# A minibinder against a bacterial haloalkane dehalogenase

The starting design, an 82-residue minibinder, lays its third strand alongside a strand of a bacterial haloalkane dehalogenase and rests its second helix on the neighbouring surface. Every structure here, and every gain, loss or tie, is a computational estimate rather than a measurement.

Target: MTQPGDAQVHYRTIDIDGVSVFYREAGPKNAPTLLLLHGFPSSSRMFNPLFQRLANRYHLIAPDYPGFGNSAAPPPTQFDYTFDHLAQVVDAFTVKLGLSHYVMFMQTMAARSASGWRLRTRSVSMR

Starting binder: MTFEEMLDRLERDGEVTPYPQPPGKPQVVVRLDADGHPLLGVRTPDGEFKLQAVVVFKPAEADRRRVLRDLVDVEYERLLAQ

Co-folded model of the target and the binder:
């Protein structure tokens, strides 16, 4: 018997500027796309319940940032682990996948340290 | 509250609590930032707003209302599981 949210989750990688980026993908390719960006120090794995609930209705894409989950973790002497650089990797990821219309769902950094998107959300969240 | 009522309150007041809980319980709250992006968060019993997620539509999504409802429901279920 088939239940909602049992669409197959695909585990894929893609090279972004020399870094192997892992992502989870599920749902109909012609449905609205949700780009799911994990909080730190988590990974796209945190979205497993969301995949179960929503993969029947949305095209879900959830990458792991470099240094997290199943993505490559180059040494800091070879990769600049800044929030701006991580945001650039996500931007390049969306371009390489051909995503032009999507909803970005960005979980906050629950840890007390700063995040790559924090400048955009810090000015909003201080209200 | 219906989703349409939630949106009306959000647009009018800049904030809504879609699934109100009794006093002393955490509340799921949706706010709009200055750019109109939905902020999904939890208001703790002491009144503090703790941001959980930001939603950004790139570019305008025709089904914004349905997407926002589904994401709010996901956040509410996550709160209940705590």
């Amino acid at each position: 018997m088939t239940q909602p949210g049992d669409a197959q989750v695909h585990y894929r990688t893609i090279d972004i500027d020399g870094v192997s980026v892992f992502y989870r993908e599920a749902g109909p390719k012609n449905a609205p796309t949700l780009l799911l960006l994990h909080g730190f120090p988590s990974s796209s794995r945190m979205f497993n319940p969301l995949f179960q609930r929503l993969a029947n209705r949305y095209h879900l894409i959830a990458p792991d940032y470099p240094g997290f989950g199943n993505s490559a973790a180059p040494p800091p002497t070879q990769f600049d682990y800044t929030f701006d650089h991580l945001a650039q990797v996500v931007d390049a990821f969306t371009v390489k996948l051909g995503l032009s219309h999507y909803v970005m769902f960005m979980q906050t950094m629950a840890a007390r340290s700063a995040s790559g998107w924090r400048l955009r959300t810090r000015s909003v969240s201080m209200r | 509250m219906t989703f349409e009522e939630m949106l009306d309150r959000l647009e009018r007041d800049g904030e809504v609590t879609p699934y109100p809980q009794p006093p002393g319980k955490p509340q799921v709250v949706v706010r709009l930032d200055a750019d109109g992006h939905p902020l999904l968060g939890v208001r703790t019993p002491d009144g503090e707003f703790k941001l959980q997620a930001v939603v950004v539509f790139k570019p305008a999504e025709a089904d914004r209302r349905r997407v926002l409802r589904d994401l709010v429901d996901v956040e509410y279920e996550r709160l209940l599981a705590q």

Binder residues 51 to 58 run along target residues 108 to 102, joined by backbone hydrogen bonds. From the helix, Val67, Leu71 and Val74 make nonpolar contacts, while Asp70 and Glu77 form salt bridges with target Arg57 and Arg53. Each variant changes the baseline, the best binder so far, which begins as this design.

## The helix and the paired strand

True or false: with tyrosine in place of Val67, the binder is predicted to hold the target less well. False; it does about as well. Valine touches target Tyr58 and Val103, and the larger ring also reaches Pro32 and Leu34 as the pose shifts. The site seems to have room, but the extra contact brings no advantage, so valine stays.

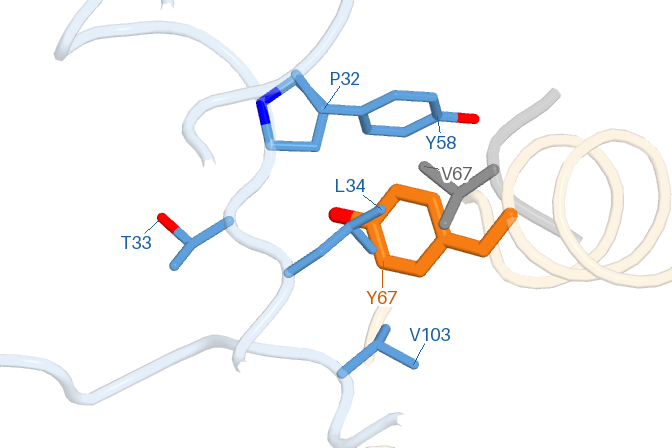
Tyrosine (orange) in place of Val67 (gray), with target Pro32, Leu34, Tyr58 and Val103 (blue). In every panel, a dashed line is a polar contact in that particular model; the discussion ignores those that don't recur across predictions.

How do isoleucine in place of Val54, asparagine in place of Leu71 and proline in place of Glu77 alter predicted recognition? It worsens sharply, and no reliable complex emerges. The original residues meet target Met106, Phe105 and Arg53, respectively. Asparagine makes a greasy contact polar, and proline removes a charge and may disturb the helix, but their effects cannot be separated.

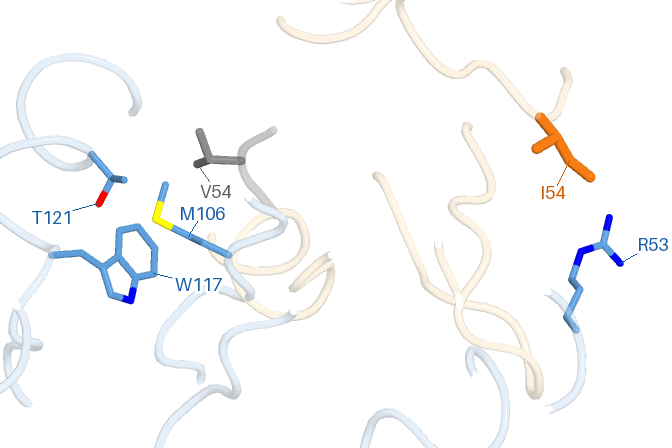
Isoleucine in place of Val54, laid onto the baseline pose, near target Met106 and Trp117.

Good or bad for predicted binding: tryptophan in place of Val55 and methionine in place of Val56? Very bad; the binder finds no dependable position. Val55 lies against target Phe105, and Val56 shares a backbone hydrogen bond with Met104. Branched valines suit strands, and either bulkier replacement might obstruct the pairing.

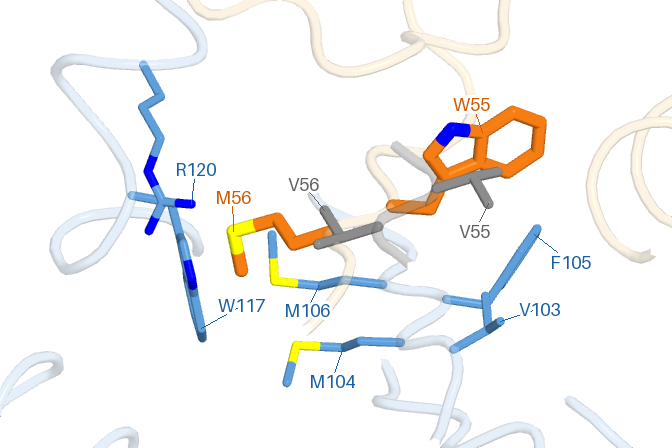
Tryptophan in place of Val55 and methionine in place of Val56, with target Val103 through Met106.

Tryptophan in place of Phe57, with isoleucine in place of Arg66, would impair predicted recognition. True? Not true; it stays roughly steady. Either ring at this loop position touches target Val103. Isoleucine removes a positive charge near target Arg57 but only grazes Tyr58. The shifted pose adds contacts through binder Arg64 and Val67 without net benefit, and the baseline stands.

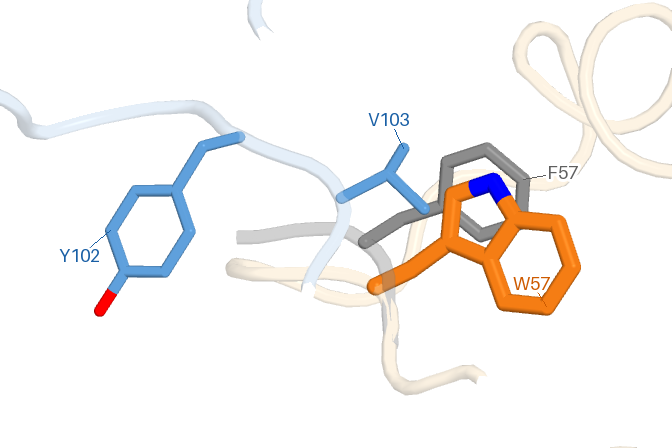
Tryptophan in place of Phe57, beside target Tyr102 and Val103.

Can you tell whether arginine in place of Leu51 and histidine in place of Leu71 improve or worsen predicted binding? They worsen it greatly, leaving the docking uncertain. Leu51 touches target Thr108 and hydrogen-bonds to it through the backbone, while Leu71 covers Phe105. Both nonpolar side chains become polar, and either loss could matter.

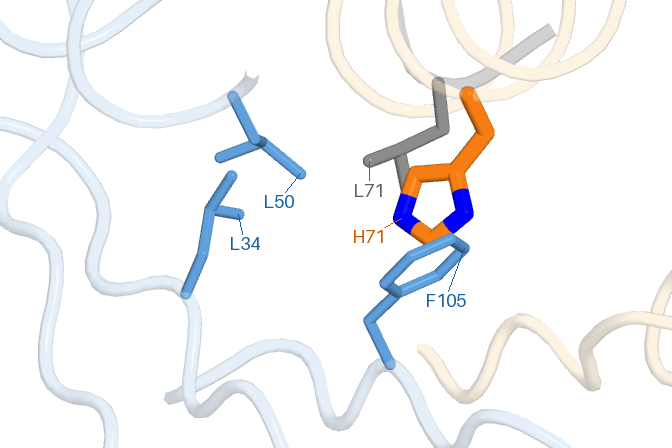
Histidine in place of Leu71, laid onto the baseline pose, among target Leu34, Leu50 and Phe105.

Say what threonine in place of Val55 does to the modelled interaction. It loosens it. Valine sits against target Phe105, whereas threonine, in a shifted pose, only brushes Val103, Met104 and Phe105. The shapes are nearly identical, so trading a methyl for a hydroxyl probably spoils a hydrophobic contact.

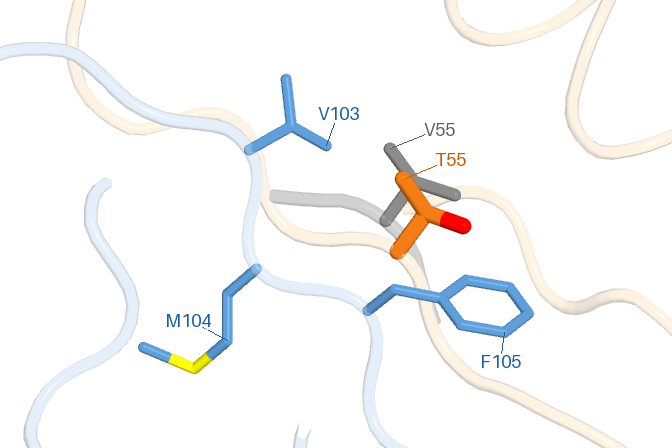
Threonine in place of Val55, facing target Val103, Met104 and Phe105.

## The strand's end and the helix

True or false: glutamate in place of Lys58, histidine in place of Leu71 and glutamate in place of Asp73 lower predicted affinity. True, severely, with no credible binding mode left. Lys58 touches target Tyr102 and pairs with its backbone, while Asp73 merely skims Arg53. Losing leucine against target Phase-neighbouring residues is not tested alone, so the reversed charge at 58 may matter as well as the histidine facing Phe105.

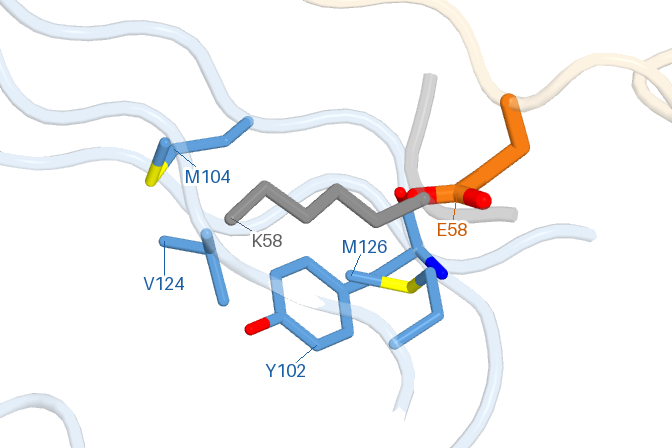
Glutamate in place of Lys58, near target Tyr102, Met104 and Met126.

How do tryptophan in place of Lys58 and tyrosine in place of Leu71 alter predicted recognition? It becomes far poorer, and the model cannot settle on a complex. Large rings replace the side chains that meet target Tyr102 and Phe105. Crowding at either site is plausible.

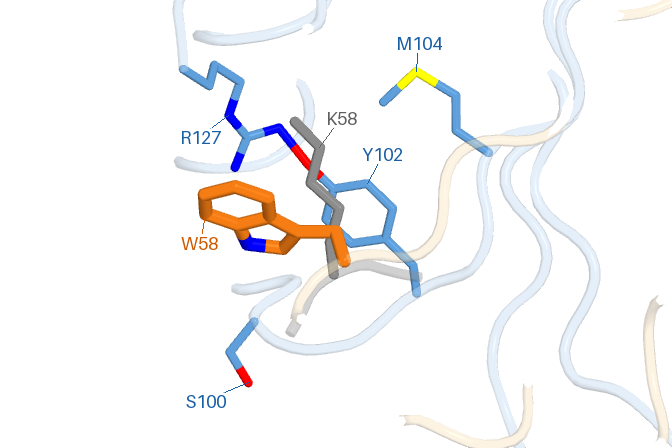
Tryptophan in place of Lys58, near target Tyr102, Met104 and Arg127.

## The periphery and the helix

Good or bad for predicted binding: valine in place of Asp33? Bad. Neither residue, on the binder's first strand, keeps contact with the target. The pose shifts and binder Arg66 comes against target Arg57, but the contacts offer no clear explanation.

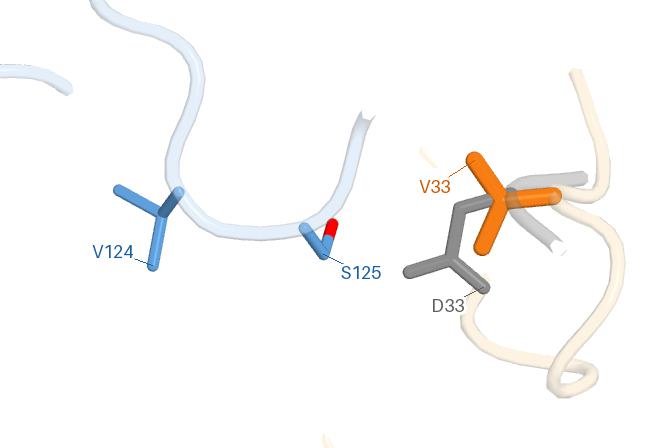
Valine in place of Asp33, with target Val124 and Ser125.

Valine in place of Thr17 would impair predicted recognition. True? Not true; it improves, and this variant becomes the baseline. The loop position has no lasting target contact before or after. Binder Arg66 no longer sits near the like-charged target Arg57, which may help, and Glu77 stops leaning on Arg53. Any benefit is presumably indirect.

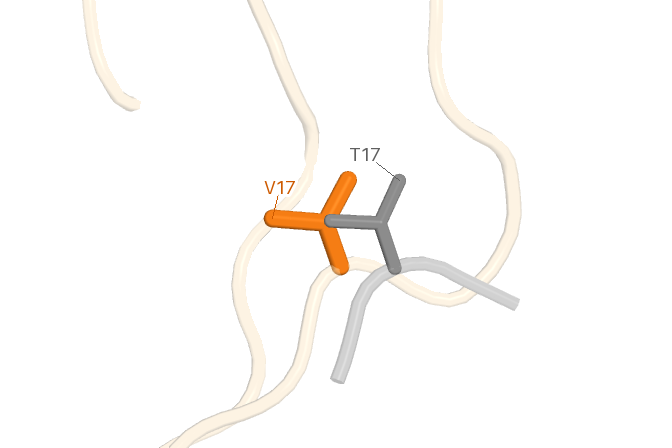
Valine in place of Thr17, with no target residue near enough to draw.

Do asparagine in place of Glu48, glutamine in place of Leu71 and glutamine in place of Glu77 improve or worsen predicted binding? They worsen it drastically, and no trustworthy pose remains. Neither glutamate holds the target steadily in this baseline, so suspicion falls on the polar amide facing target Phe105, though that change is not isolated.

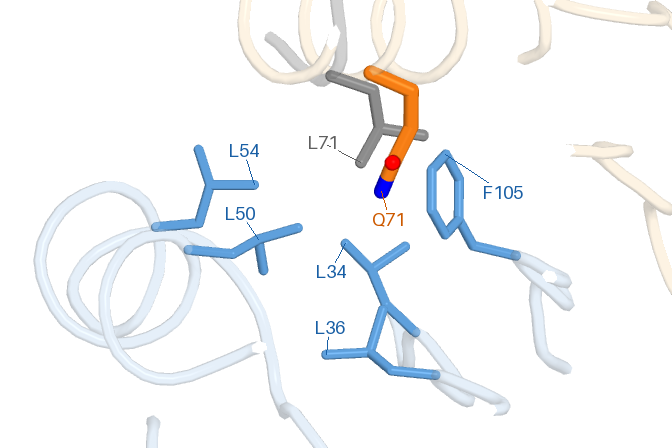
Glutamine in place of Leu71, among target Leu34, Leu36, Leu50, Leu54 and Phe105.

## Around the loop between strand and helix

Say what glutamate in place of Asp8, alanine in place of Val28 and proline in place of Lys58 do to the modelled interaction. They tighten it, and all three carry forward. Positions 8 and 28 make no steady target contact. Proline gives up lysine's backbone hydrogen bond to target Tyr102 but nestles against His101, Tyr102 and Val103. Binder Val67 also reaches target Leu34, while Asp73 loses a salt bridge to Arg53.

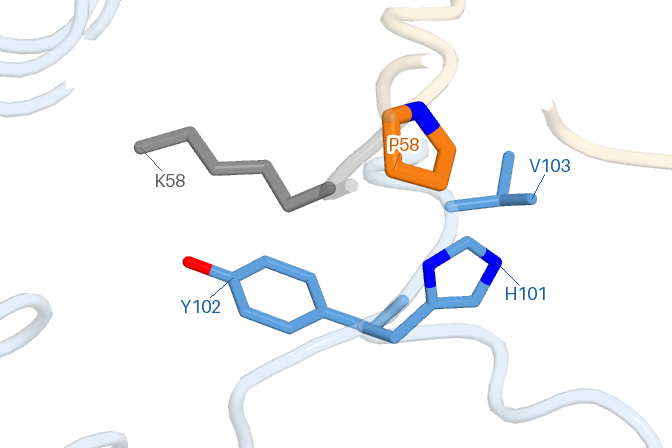
Proline in place of Lys58, against target His101, Tyr102 and Val103.

True or false: with lysine back in place of Pro58, the binder is predicted to bind less well. True, and by a wide margin, so proline stays. The hydrogen bond to target Tyr102 returns, but the pose shifts, binder Glu61 leaves target Val103, and Arg66 loses a hydrogen bond to Tyr58. Since Glu8 and Ala28 remain, this isolates the proline, whose compact, rigid ring apparently outweighs the backbone bond it cannot make.

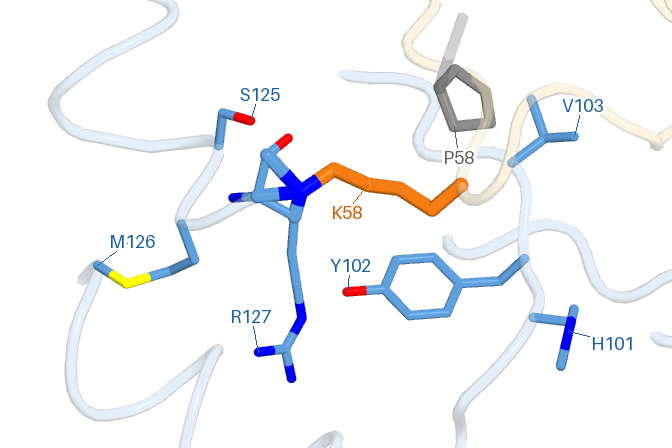
Lysine in place of Pro58, near target His101, Tyr102, Val103 and Met126.

How does proline in place of Ala62 alter predicted recognition? It improves, giving a new baseline. Alanine has no steady target contact, and proline only grazes target His101, while binder Glu77 loses its salt bridge to Arg53. A stiffer loop is a likelier explanation than so faint a touch.

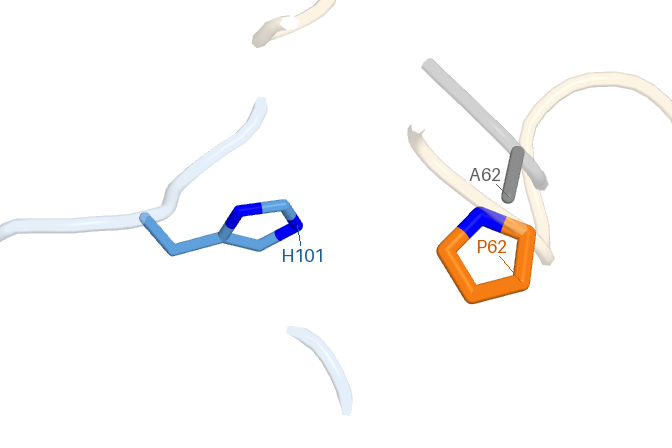
Proline in place of Ala62, near target His101.

## The helical face and its neighbours

Good or bad for predicted binding: leucine in place of Val56, phenylalanine in place of Leu71 and arginine in place of Val74? Very bad; no convincing complex forms. Val56 meets target Met104, Leu71 meets Phe105, and Val74 lies among Pro49, Leu50, Arg53 and Leu54. All three side chains grow, and the arginine brings positive charge toward Arg53, so several causes are possible.

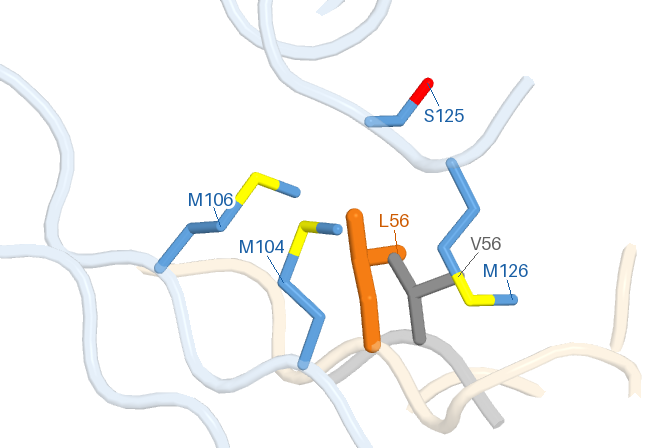
Leucine in place of Val56, laid onto the baseline pose, near target Met104, Met106 and Met126.

Glutamine in place of Asp63, with lysine in place of Leu71, would impair predicted recognition. True? True, and heavily, with the binder's placement left in doubt. Asp63 touches target Pro32 from the loop. Lysine would put a charge against target Phe105, probably the costlier of the two changes.

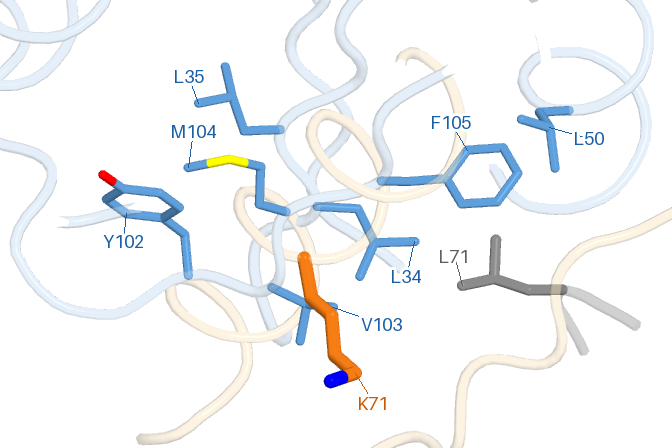
Lysine in place of Leu71, laid onto the baseline pose, near target Leu34, Leu50 and Phe105.

Can you tell whether glutamate in place of Asp73 and glutamate in place of Arg78 improve or worsen predicted binding? They improve it, and both are kept. Asp73's faint touch on target Arg53 and Arg78's hydrogen bond to Gln107 disappear, and neither new residue holds the target steadily. Binder Glu75 leaves target Phe105, but Glu77 regains its salt bridge with Arg53. A more negative helix may suit the target's nearby arginines, though neither change earns the credit alone.

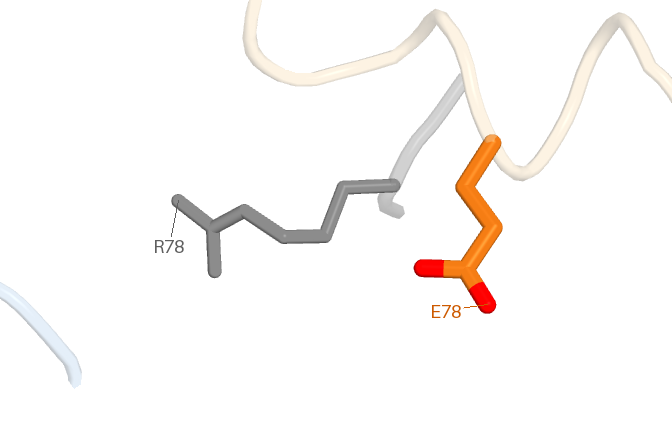
Glutamate in place of Arg78, with the old binder laid onto the new pose and no target residue near enough to draw.

## What the target wants

This last variant is the best overall, with a confidently modelled interface and predicted binding far better than the start. It carries Glu8, Val17, Ala28, Pro58, Pro62, Glu73 and Glu78.

Final binder: MTFEEMLERLERDGEVVPYPQPPGKPQAVVRLDADGHPLLGVRTPDGEFKLQAVVVFPPAEPDRRRVLRDLVEVEYEELLAQ

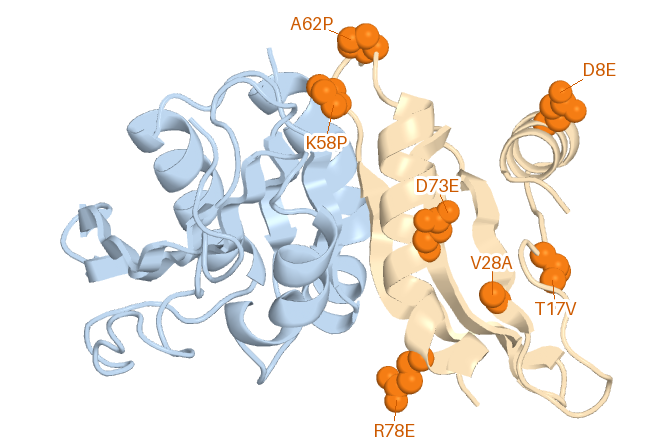
The final complex, with the target pale blue, the binder pale orange and the changed side chains as orange spheres.

The predictions favor a binder strand whose residues 52, 54 and 56 pair with target Thr108, Met106 and Met104, followed by a loop with prolines at 58 and 62. Compact nonpolar side chains at 53, 55 and 71 cover target Phe105, and Val74 meets Leu50 and Leu54. Acidic residues at 70 and 77 complement target Arg57 and Arg53. Positions 57 and 67 appear to tolerate larger rings without gain.

The predictions disfavor threonine at 55, lysine in place of Pro58 and valine at 33, and they hint against added bulk along the paired strand. Leu71 is best left alone: every variant replacing it, whether with a polar, charged or aromatic residue, fares far worse, although each also carries other changes.